Designing an antibody Fv against FeoA

The target is FeoA from Candidatus Koribacter versatilis: MAAKAAARKPGVSLDRVPNHTEIEIVALPNDVEHVKMLGQLGIREEERAHVRAIAPMGGPILLEIGGSAVAIARGVAKRIRVRVV

The starting Fv, with heavy chain (HC) and light chain (LC) each numbered sequentially: VH: QVQLVQSGAEVKETGESLNISCKVSGNSFTRSSISWVRQMPGNGLEWMGRIDPGDSDTNYRPSFQGHVTISADKSTSTAYLQWRSLKASDTAMYYCARAQKLYGPFFLTDIGFEIWGQGTMVTVSS VL: EIVMTQSPLTLPVTPGAPASISCRSSQSLLNSLRLNALDWYLQKPGQSPQLLIYLASIRSSGVPDRFSGSGSGTDFTLKISRVEAEDVGVYYCMQNYNGVDFGQGTRLEIK

Predicted structure:
């Protein structure tokens, strides 16, 4: 039943999304450690979020998800795919 | 929409007890940190302490430890600042303020006091 | 306890002119994710404090873009590019890196 897995949906990396933007999480990094950590922060596929701020000089991206504020390191954000809503 | 509504002004005498309240409207009481901030007449702002209503964890500025008690009632979404025995130097405006928590992979901190109550003036005469 | 020192303590400004307020902390407010735990608040006459800037440089919702924050570590600045009459009040910096400490305040006045 995996002969025709759906192609990965297009999206942009989270680090390229402008400030004050509503997004939907499309894909997470492939490694198990990051998926577990992000899930504990509420970051899962199909989850809606708001980009509150982007810290300068390579600093983190601040998201609002489910009423909580979360800081995502820029290197991790580069590997999270999102759709602008 | 979150609002913080404080109890009304108080006129008291030294040695009396007092309990002032801060009611949080909306559905975020247990996900917040509620702080109390004192402003003595003609002076700046002074943080007194905070409570995390979700687990009732409290922290006090050392100068207020033992003089005041901060508590919360989850069933009424209300935080409290309490004195057993007021001093004249307790004459001040008292604000409650809410901070939203910021989570990271290896830390938890507050973002800042985005929402403030209207203040409760407490006047303590000798 | 982190000592927060503001300057100047009183700032008279001509309407339309820029204004700048300095805040220095006795220790670094920068965390391991490069976030500075430094806020700016305005208390207008007779009102509760209101948040202007958090994490040193991020404007709170509804704050006009003439307000900006900058700095890192121990030295921070609030700037108002063009002061308006409604900006009158006392400005406080605040750290929430370890406990909470406010600066002494800067009274902005229109001359």
């Amino acid at each position: 039943m995996a002969a025709k897995a759906a192609a990965r949906k297009p999206g942009v990396s989270l680090d390229r999304v402008p400030n004050h933007t509503e997004i939907e999480i499309v894909a997470l990094p492939n490694d198990v450690e990051h998926v577990k950590m992000l899930g504990q922060l509420g970051i899962r596929e199909e989850e809606r979020a708001h980009v509150r701020a982007i810290a300068p000089m390579g600093g983190p991206i601040l998201l609002e998800i489910g009423g909580s504020a979360v800081a995502i390191a820029r290197g991790v954000a580069k590997r999270i795919r999102v759709r602008v809503v | 929409q979150v609002q913080l509504v404080q109890s009304g002004a108080e006129v008291k005498e030294t040695g009396e007890s007092l309990n002032i309240s801060c009611k949080v409207s909306g559905n975020s009481f247990t996900r917040s940190s509620i702080s109390w901030v004192r402003q003595m007449p003609g002076n700046g702002l002074e943080w007194m302490g905070r409570i995390d209503p979700g687990d009732s964890d409290t922290n006090y500025r050392p100068s207020f430890q033992g003089h005041v008690t901060i508590s919360a009632d989850k069933s009424t979404s209300t935080a409290y600042l309490q004195w057993r025995s007021l001093k004249a130097s307790d004459t001040a405006m008292y604000y409650c303020a809410r901070a939203q928590k910021l989570y990271g992979p290896f830390f938890l901190t507050d973002i800042g006091f985005e929402i403030w109550g209207q203040g409760t003036m407490v006047t303590v005469s000798s | 306890e982190i000592v927060m020192t503001q300057s100047p303590l009183t700032l008279p400004v001509t309407p339309g002119a820029p204004a700048s307020i300095s805040c220095r902390s006795s220790q670094s407010l920068l965390n391991s994710l490069r976030l500075n735990a430094l806020d700016w608040y305005l208390q207008k006459p007779g009102q509760s404090p209101q948040l202007l800037i958090y994490l040193a440089s991020i404007r709170s919702s509804g704050v006009p873009d003439r307000f900006s924050g900058s700095g890192s570590g121990t030295d921070f600045t609030l700037k108002i590019s063009r002061v308006e009459a409604e900006d009158v009040g006392v400005y406080y910096c605040m750290q929430n890196y370890n406990g909470v400490d406010f600066g002494q305040g800067t009274r902005l006045e229109i001359k």

None of these binders was made or tested; all structures and binding effects are computed predictions.

Does predicted binding rise with glutamine in place of HC Arg31 and phenylalanine in place of LC Leu35? No, it falls. Neither this candidate nor the starting design can be placed on the target with confidence, so there are no contacts to explain the result. The starting design remains the incumbent, the best so far.

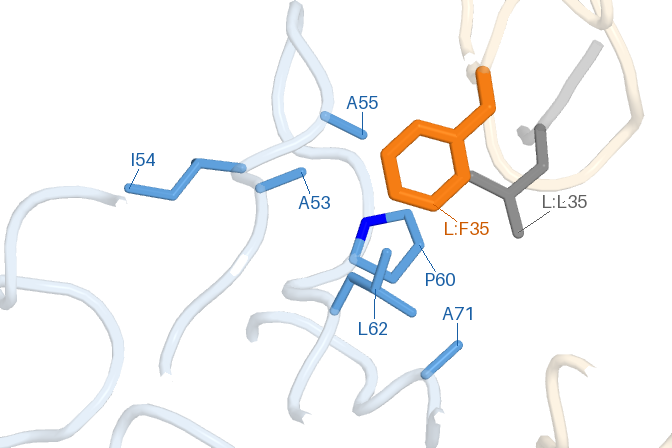
Phenylalanine in place of LC Leu35 near target Ala55, Pro60 and Leu62, with the old side chain gray, the new one orange and the target's residues blue. Here and below, any dashes link polar atoms that lie close in one sampled model; only those that persist from model to model count as bonds in the text.

How does asparagine in place of HC Asp55 alter recognition of the target? Predicted recognition improves, and this candidate becomes the incumbent. The substitution removes a negative charge from CDR-H2 while keeping the side chain's size. Asn55 has no lasting contact with the target, and the earlier pose was uncertain, so the contacts leave the gain unexplained.

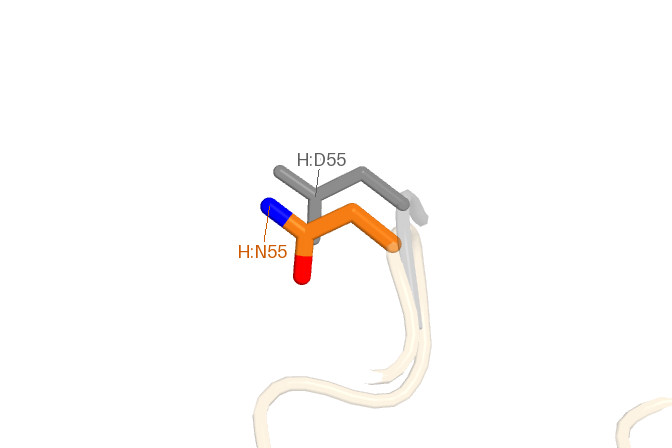
Asparagine in place of HC Asp55, with no target residue near enough to draw.

Is the Fv a worse binder than the incumbent with isoleucine in place of LC Leu35? Yes, it is predicted to bind worse. Both side chains rest against target Pro60 from CDR-L1, and LC Arg34 even gains a hydrogen bond to the backbone of target Met57. Isoleucine branches closer to the backbone and may suit the loop less well, but the contacts show no clear cause. Leucine stays.

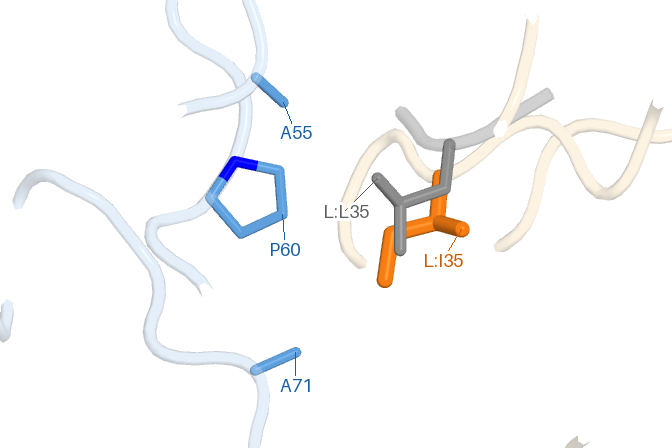
Isoleucine in place of LC Leu35, with target Ala55, Pro60 and Ala71.

Does modelled binding rise with leucine in place of HC Ile111 and alanine in place of LC Leu33? Yes, it rises sharply, and both substitutions pass into the new incumbent. In CDR-H3, Ile111 lies against target Arg52, whereas Leu111 only grazes Arg52, Leu62 and Ala69. In CDR-L1, Leu33 brushes target Pro60 and Ala71, and Ala33 brushes only Pro60. These lighter contacts do not explain so large a gain, and neither substitution can be credited alone.

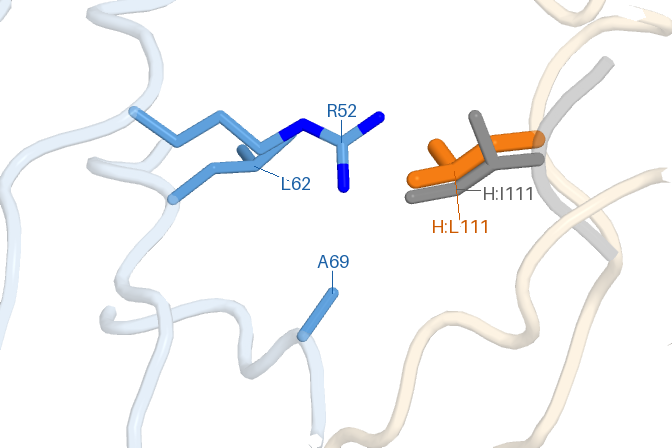
Leucine in place of HC Ile111, with target Arg52, Leu62 and Ala69.

What does methionine in place of HC Phe107 do to recognition? Recognition worsens in the prediction. The phenylalanine ring in CDR-H3 sits on target Ala71, while methionine finds no stable contact. A broad, rigid ring probably covers alanine's small methyl group better than a flexible chain does. The incumbent stands.

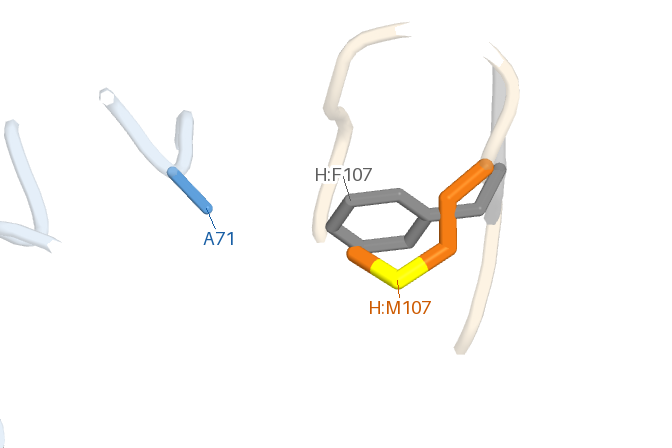
Methionine in place of HC Phe107, with target Ala71.

Does asparagine in place of LC Leu35 make a worse binder than the incumbent? Yes, it is expected to bind far worse. Leucine's packing against target Pro60 is lost, asparagine makes no regular contact, and the Fv adopts a different pose. Proline's ring offers a nonpolar surface, so a polar amide is likely a poor partner for it. Leucine is again retained.

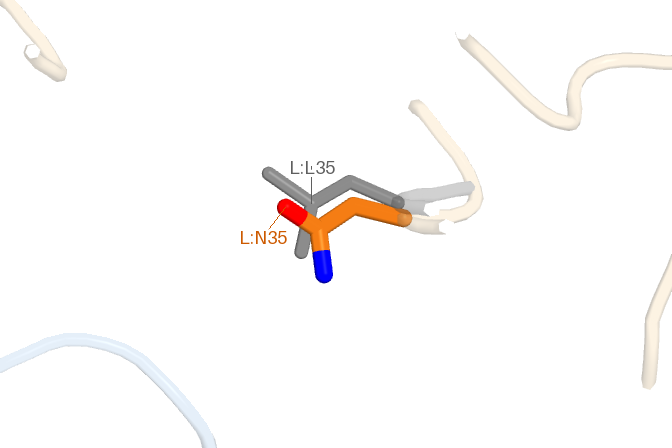
Asparagine in place of LC Leu35, with the old binder laid onto the new pose and no target residue near enough to draw.

Does predicted binding rise with valine in place of HC Gln100 and arginine in place of LC Tyr54? No, it falls, and the pair is dropped. Gln100, in CDR-H3, hydrogen-bonds to target Arg52, Glu64 and the backbone of Gly67. Tyr54, a framework residue, also bonds to target Arg52. In the candidate's altered pose, valine leans on target Ala69 and Val70, and the new arginine just reaches target Leu62. Losing the hydrogen bonds plausibly matters, though the cost cannot be divided between the substitutions.

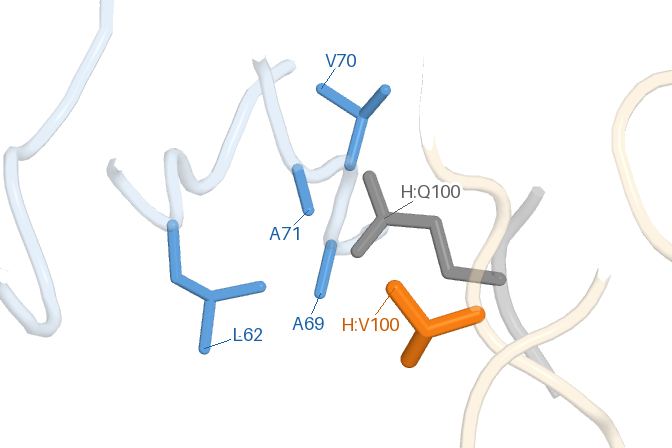
Valine in place of HC Gln100, with target Leu62, Ala69, Val70 and Ala71 and the old binder laid onto the new pose.

How does histidine in place of HC Gln100 change recognition? Modelled recognition worsens greatly. Histidine keeps the hydrogen bond to target Glu64, but merely presses against Arg52 and loses the bond to the Gly67 backbone. Glutamine's flexible amide can accept a bond from arginine while donating one to glutamate, a geometry the stiffer ring apparently cannot match here. Glutamine stays.

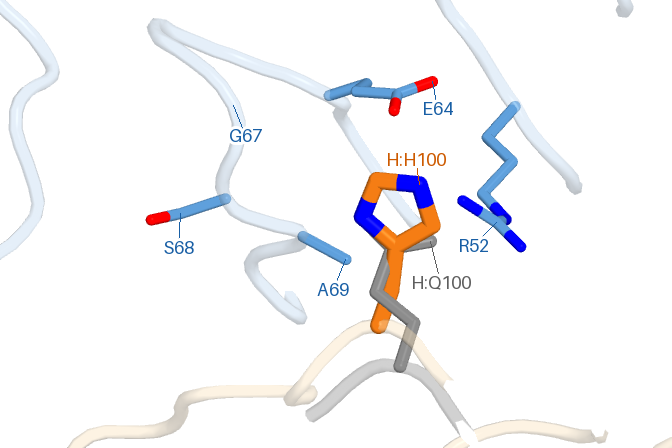
Histidine in place of HC Gln100, with target Arg52, Glu64 and Gly67.

Is the Fv a worse binder than the incumbent with tyrosine in place of HC Leu102? Yes, it is predicted to bind far worse, and leucine is kept. This CDR-H3 leucine nestles against target Leu62, Ala69, Val70 and Ala71, a hydrophobic patch on the target's strands. Tyrosine meets Pro60, Ala71 and Ala73 instead, in a different pose. The shift suggests that its longer, hydroxyl-tipped ring does not fit where leucine sits.

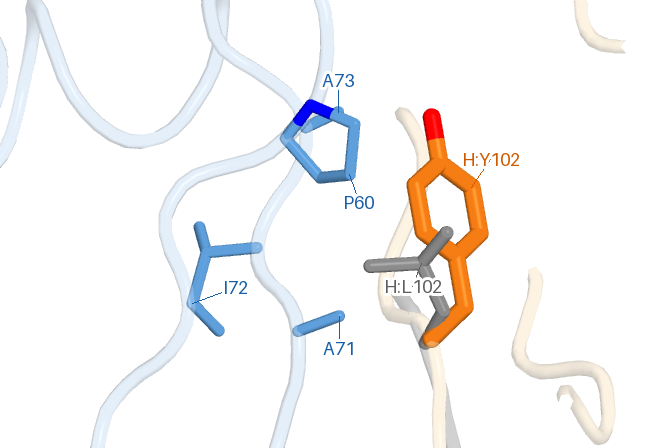
Tyrosine in place of HC Leu102, with target Pro60, Ala71 and Ala73 and the old binder laid onto the new pose.

Does computed binding rise with leucine in place of HC Gln100 and serine in place of HC Thr109? No, it falls, so neither is adopted. Leucine's side chain cannot hydrogen-bond and only skims target Arg52, Glu64 and Gly67. Neither residue at HC 109 holds a contact. HC Lys101 gains a backbone-to-backbone bond with target Ala69 and HC Leu111 settles against target Arg52, but HC Leu102 loses its packing on target Leu62. The missing glutamine bonds are a likely cause, though serine's effect is not isolated.

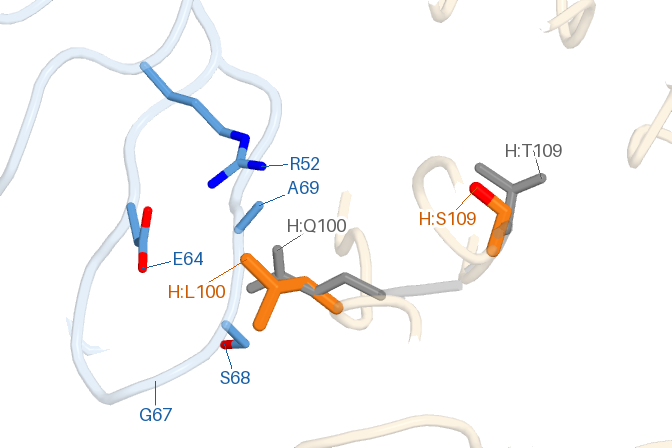
Leucine in place of HC Gln100 and serine in place of HC Thr109, with target Arg52, Glu64, Gly67 and Ala69.

How does tyrosine in place of LC Ile58 affect recognition? Predicted recognition becomes much worse. Isoleucine, in CDR-L2, rests on target Ala53. Tyrosine keeps that contact, extends to Ala55 and Leu62, and hydrogen-bonds to the Pro60 backbone. HC Pro105 also gains packing on target Leu41. However, LC Tyr54 now lies against target Leu62 and loses its hydrogen bond to Arg52. The bulkier residue may disturb a neighbour whose bond is worth more than the added contacts. The incumbent is unchanged.

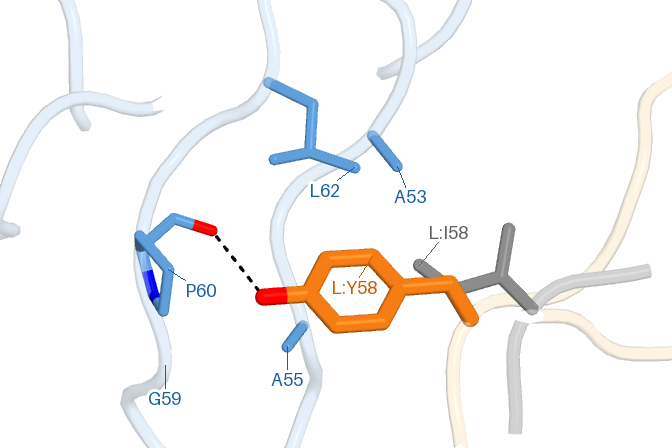
Tyrosine in place of LC Ile58, with target Ala53, Ala55, Pro60 and Leu62.

Do valine in place of HC Phe107 and arginine in place of HC Leu111 make a worse binder than the incumbent? Yes, the candidate is expected to bind far worse and is discarded. Phe107 covers target Ala71 and Leu111 lightly touches target Arg52, Leu62 and Ala69, but their replacements leave no reliable pose. Valine may be too short, and arginine may bring positive charge too near target Arg52; either or both could be responsible.

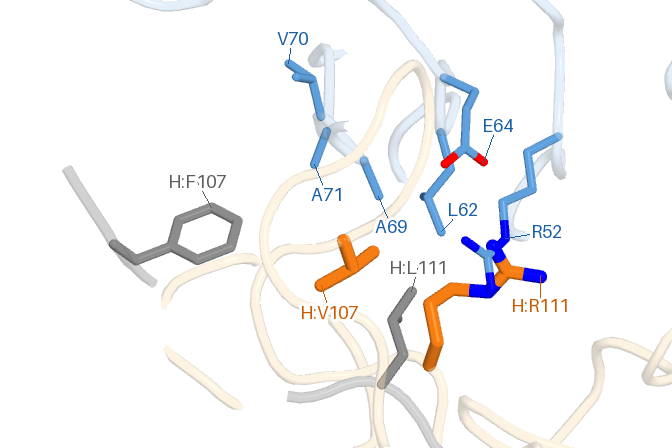
Arginine in place of HC Leu111 and valine in place of HC Phe107, laid onto the earlier pose, with target Arg52, Leu62, Ala69 and Ala71.

Does predicted binding rise with arginine in place of HC Tyr103? Yes, it rises, making this the new incumbent. Both residues form backbone-to-backbone hydrogen bonds from CDR-H3 to target Ala69 and Ala71. Tyrosine's side chain lies on target Ser68, whereas arginine reaches a target helix, packing against Leu41 and hydrogen-bonding to the Gln40 backbone. Its long hydrocarbon stem and bond-donating tip seem to add a hold on the helix while preserving the pairing with the strand.

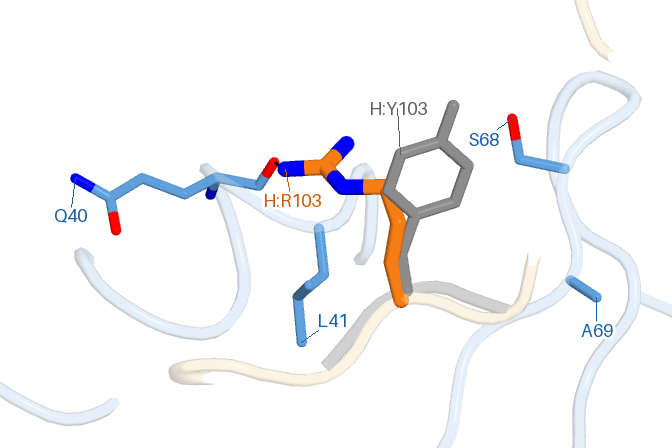
Arginine in place of HC Tyr103, with target Gln40, Leu41, Ser68 and Ala69.

What happens to recognition with lysine in place of LC Tyr54? Recognition worsens sharply in the model. Tyrosine's hydrogen bond to target Arg52 gives way to a positive charge close to that positive side chain. The lost bond and the repulsion probably both contribute, which agrees with the decline of the earlier pair that put arginine here. Tyrosine stays.

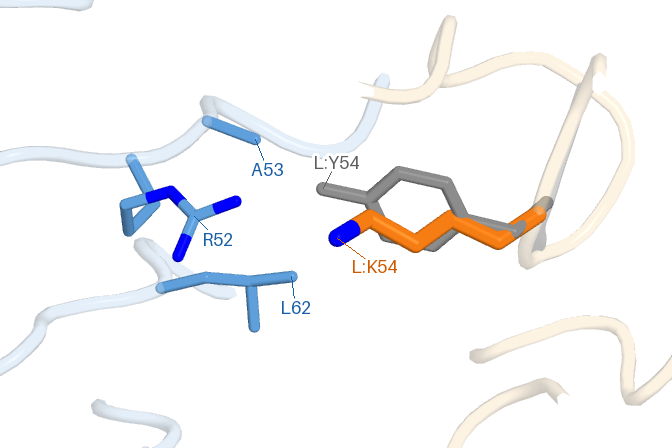
Lysine in place of LC Tyr54, with target Arg52, Ala53 and Leu62.

Is the Fv a worse binder than the incumbent with proline in place of HC Leu102 and isoleucine in place of HC Leu111? Yes, it is predicted to bind far worse, and both leucines remain. No dependable pose survives to show what becomes of Leu102's hydrophobic packing or Leu111's faint contact with target Arg52 and Ala69. Proline shortens the side chain and constrains the backbone beside HC Arg103, which could upset the strand pairing, but the return to isoleucine may also contribute.

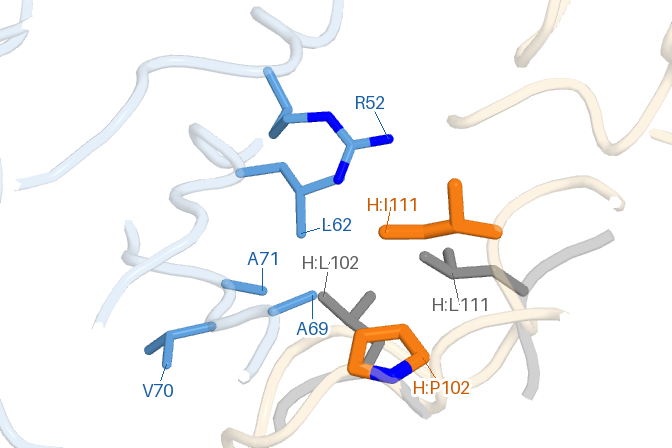
Proline in place of HC Leu102 and isoleucine in place of HC Leu111, with target Arg52, Leu62, Ala69, Val70 and Ala71.

Does modelled binding rise with leucine in place of HC Gln100 and valine in place of HC Leu102? No, it falls steeply, and the incumbent holds. Glutamine's bonds to target Arg52 and Glu64 and its packing on Ala69 give way to glancing contacts with Arg52, Glu64 and Gly67. The shorter valine keeps target Ala69 and Val70 but misses Leu62 and Ala71. HC Arg31 newly bonds to the target Gly66 backbone and rests on Gly67, and HC Arg103 bonds to the target Leu41 backbone. These additions apparently cannot offset the combined polar and hydrophobic losses.

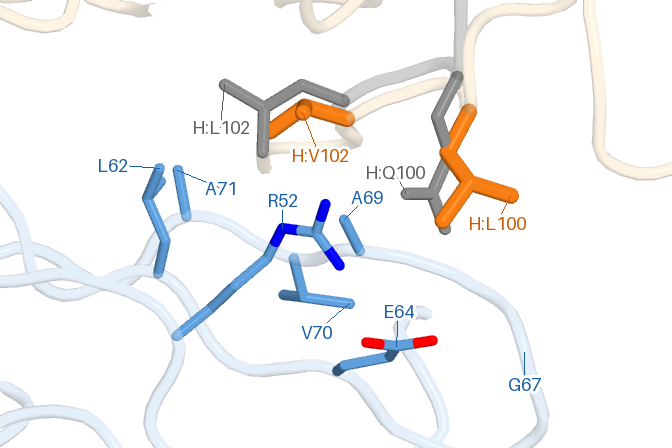
Valine in place of HC Leu102 and leucine in place of HC Gln100, with target Arg52, Leu62, Glu64, Ala69, Val70 and Ala71.

The best design overall carries HC Asn55, HC Arg103, HC Leu111 and LC Ala33. It has a confidently modelled interface and is predicted to bind far better than the starting Fv.

Its sequence is: VH: QVQLVQSGAEVKETGESLNISCKVSGNSFTRSSISWVRQMPGNGLEWMGRIDPGNSDTNYRPSFQGHVTISADKSTSTAYLQWRSLKASDTAMYYCARAQKLRGPFFLTDLGFEIWGQGTMVTVSS VL: EIVMTQSPLTLPVTPGAPASISCRSSQSLLNSARLNALDWYLQKPGQSPQLLIYLASIRSSGVPDRFSGSGSGTDFTLKISRVEAEDVGVYYCMQNYNGVDFGQGTRLEIK

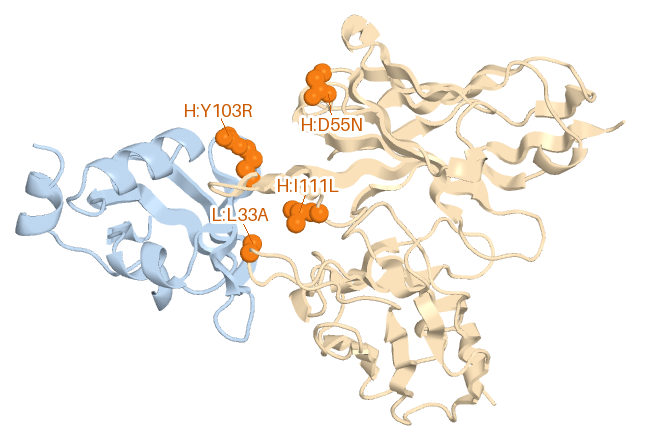
The whole final complex, with the target pale blue, the binder pale orange and the side chains that differ from the start as orange spheres.

Against FeoA, the predictions favor an interface led by CDR-H3. Leucine at HC 102 fits the hydrophobic patch of target Leu62, Ala69, Val70 and Ala71, and an aromatic ring at HC 107 covers Ala71. HC 103 pairs its backbone with that strand, while its arginine side chain reaches target Gln40 and Leu41. HC Pro105 adds packing on target Met37 and Leu41.

The target's charged residues are best met by neutral hydrogen-bonding groups: glutamine at HC 100 for Arg52 and Glu64, and tyrosine at LC 54 for Arg52. Leucine at LC 35 and isoleucine at LC 58 supply moderately sized nonpolar partners for target Pro60 and Ala53, and LC Arg34 bonds to the target Met57 backbone. HC Asn55 and the pairing of HC Leu111 with LC Ala33 are also favored, for reasons the contacts do not reveal.

The predictions argue against positive charge beside target Arg52, a polar side chain at LC 35, replacing the amide at HC 100, and tyrosine at HC 102 or LC 58. Smaller residues at HC 102 also fare badly, though they appear only in paired substitutions. Extra contacts are unlikely to pay if they cost the hydrogen bonds to target Arg52 or the close fit of HC Leu102.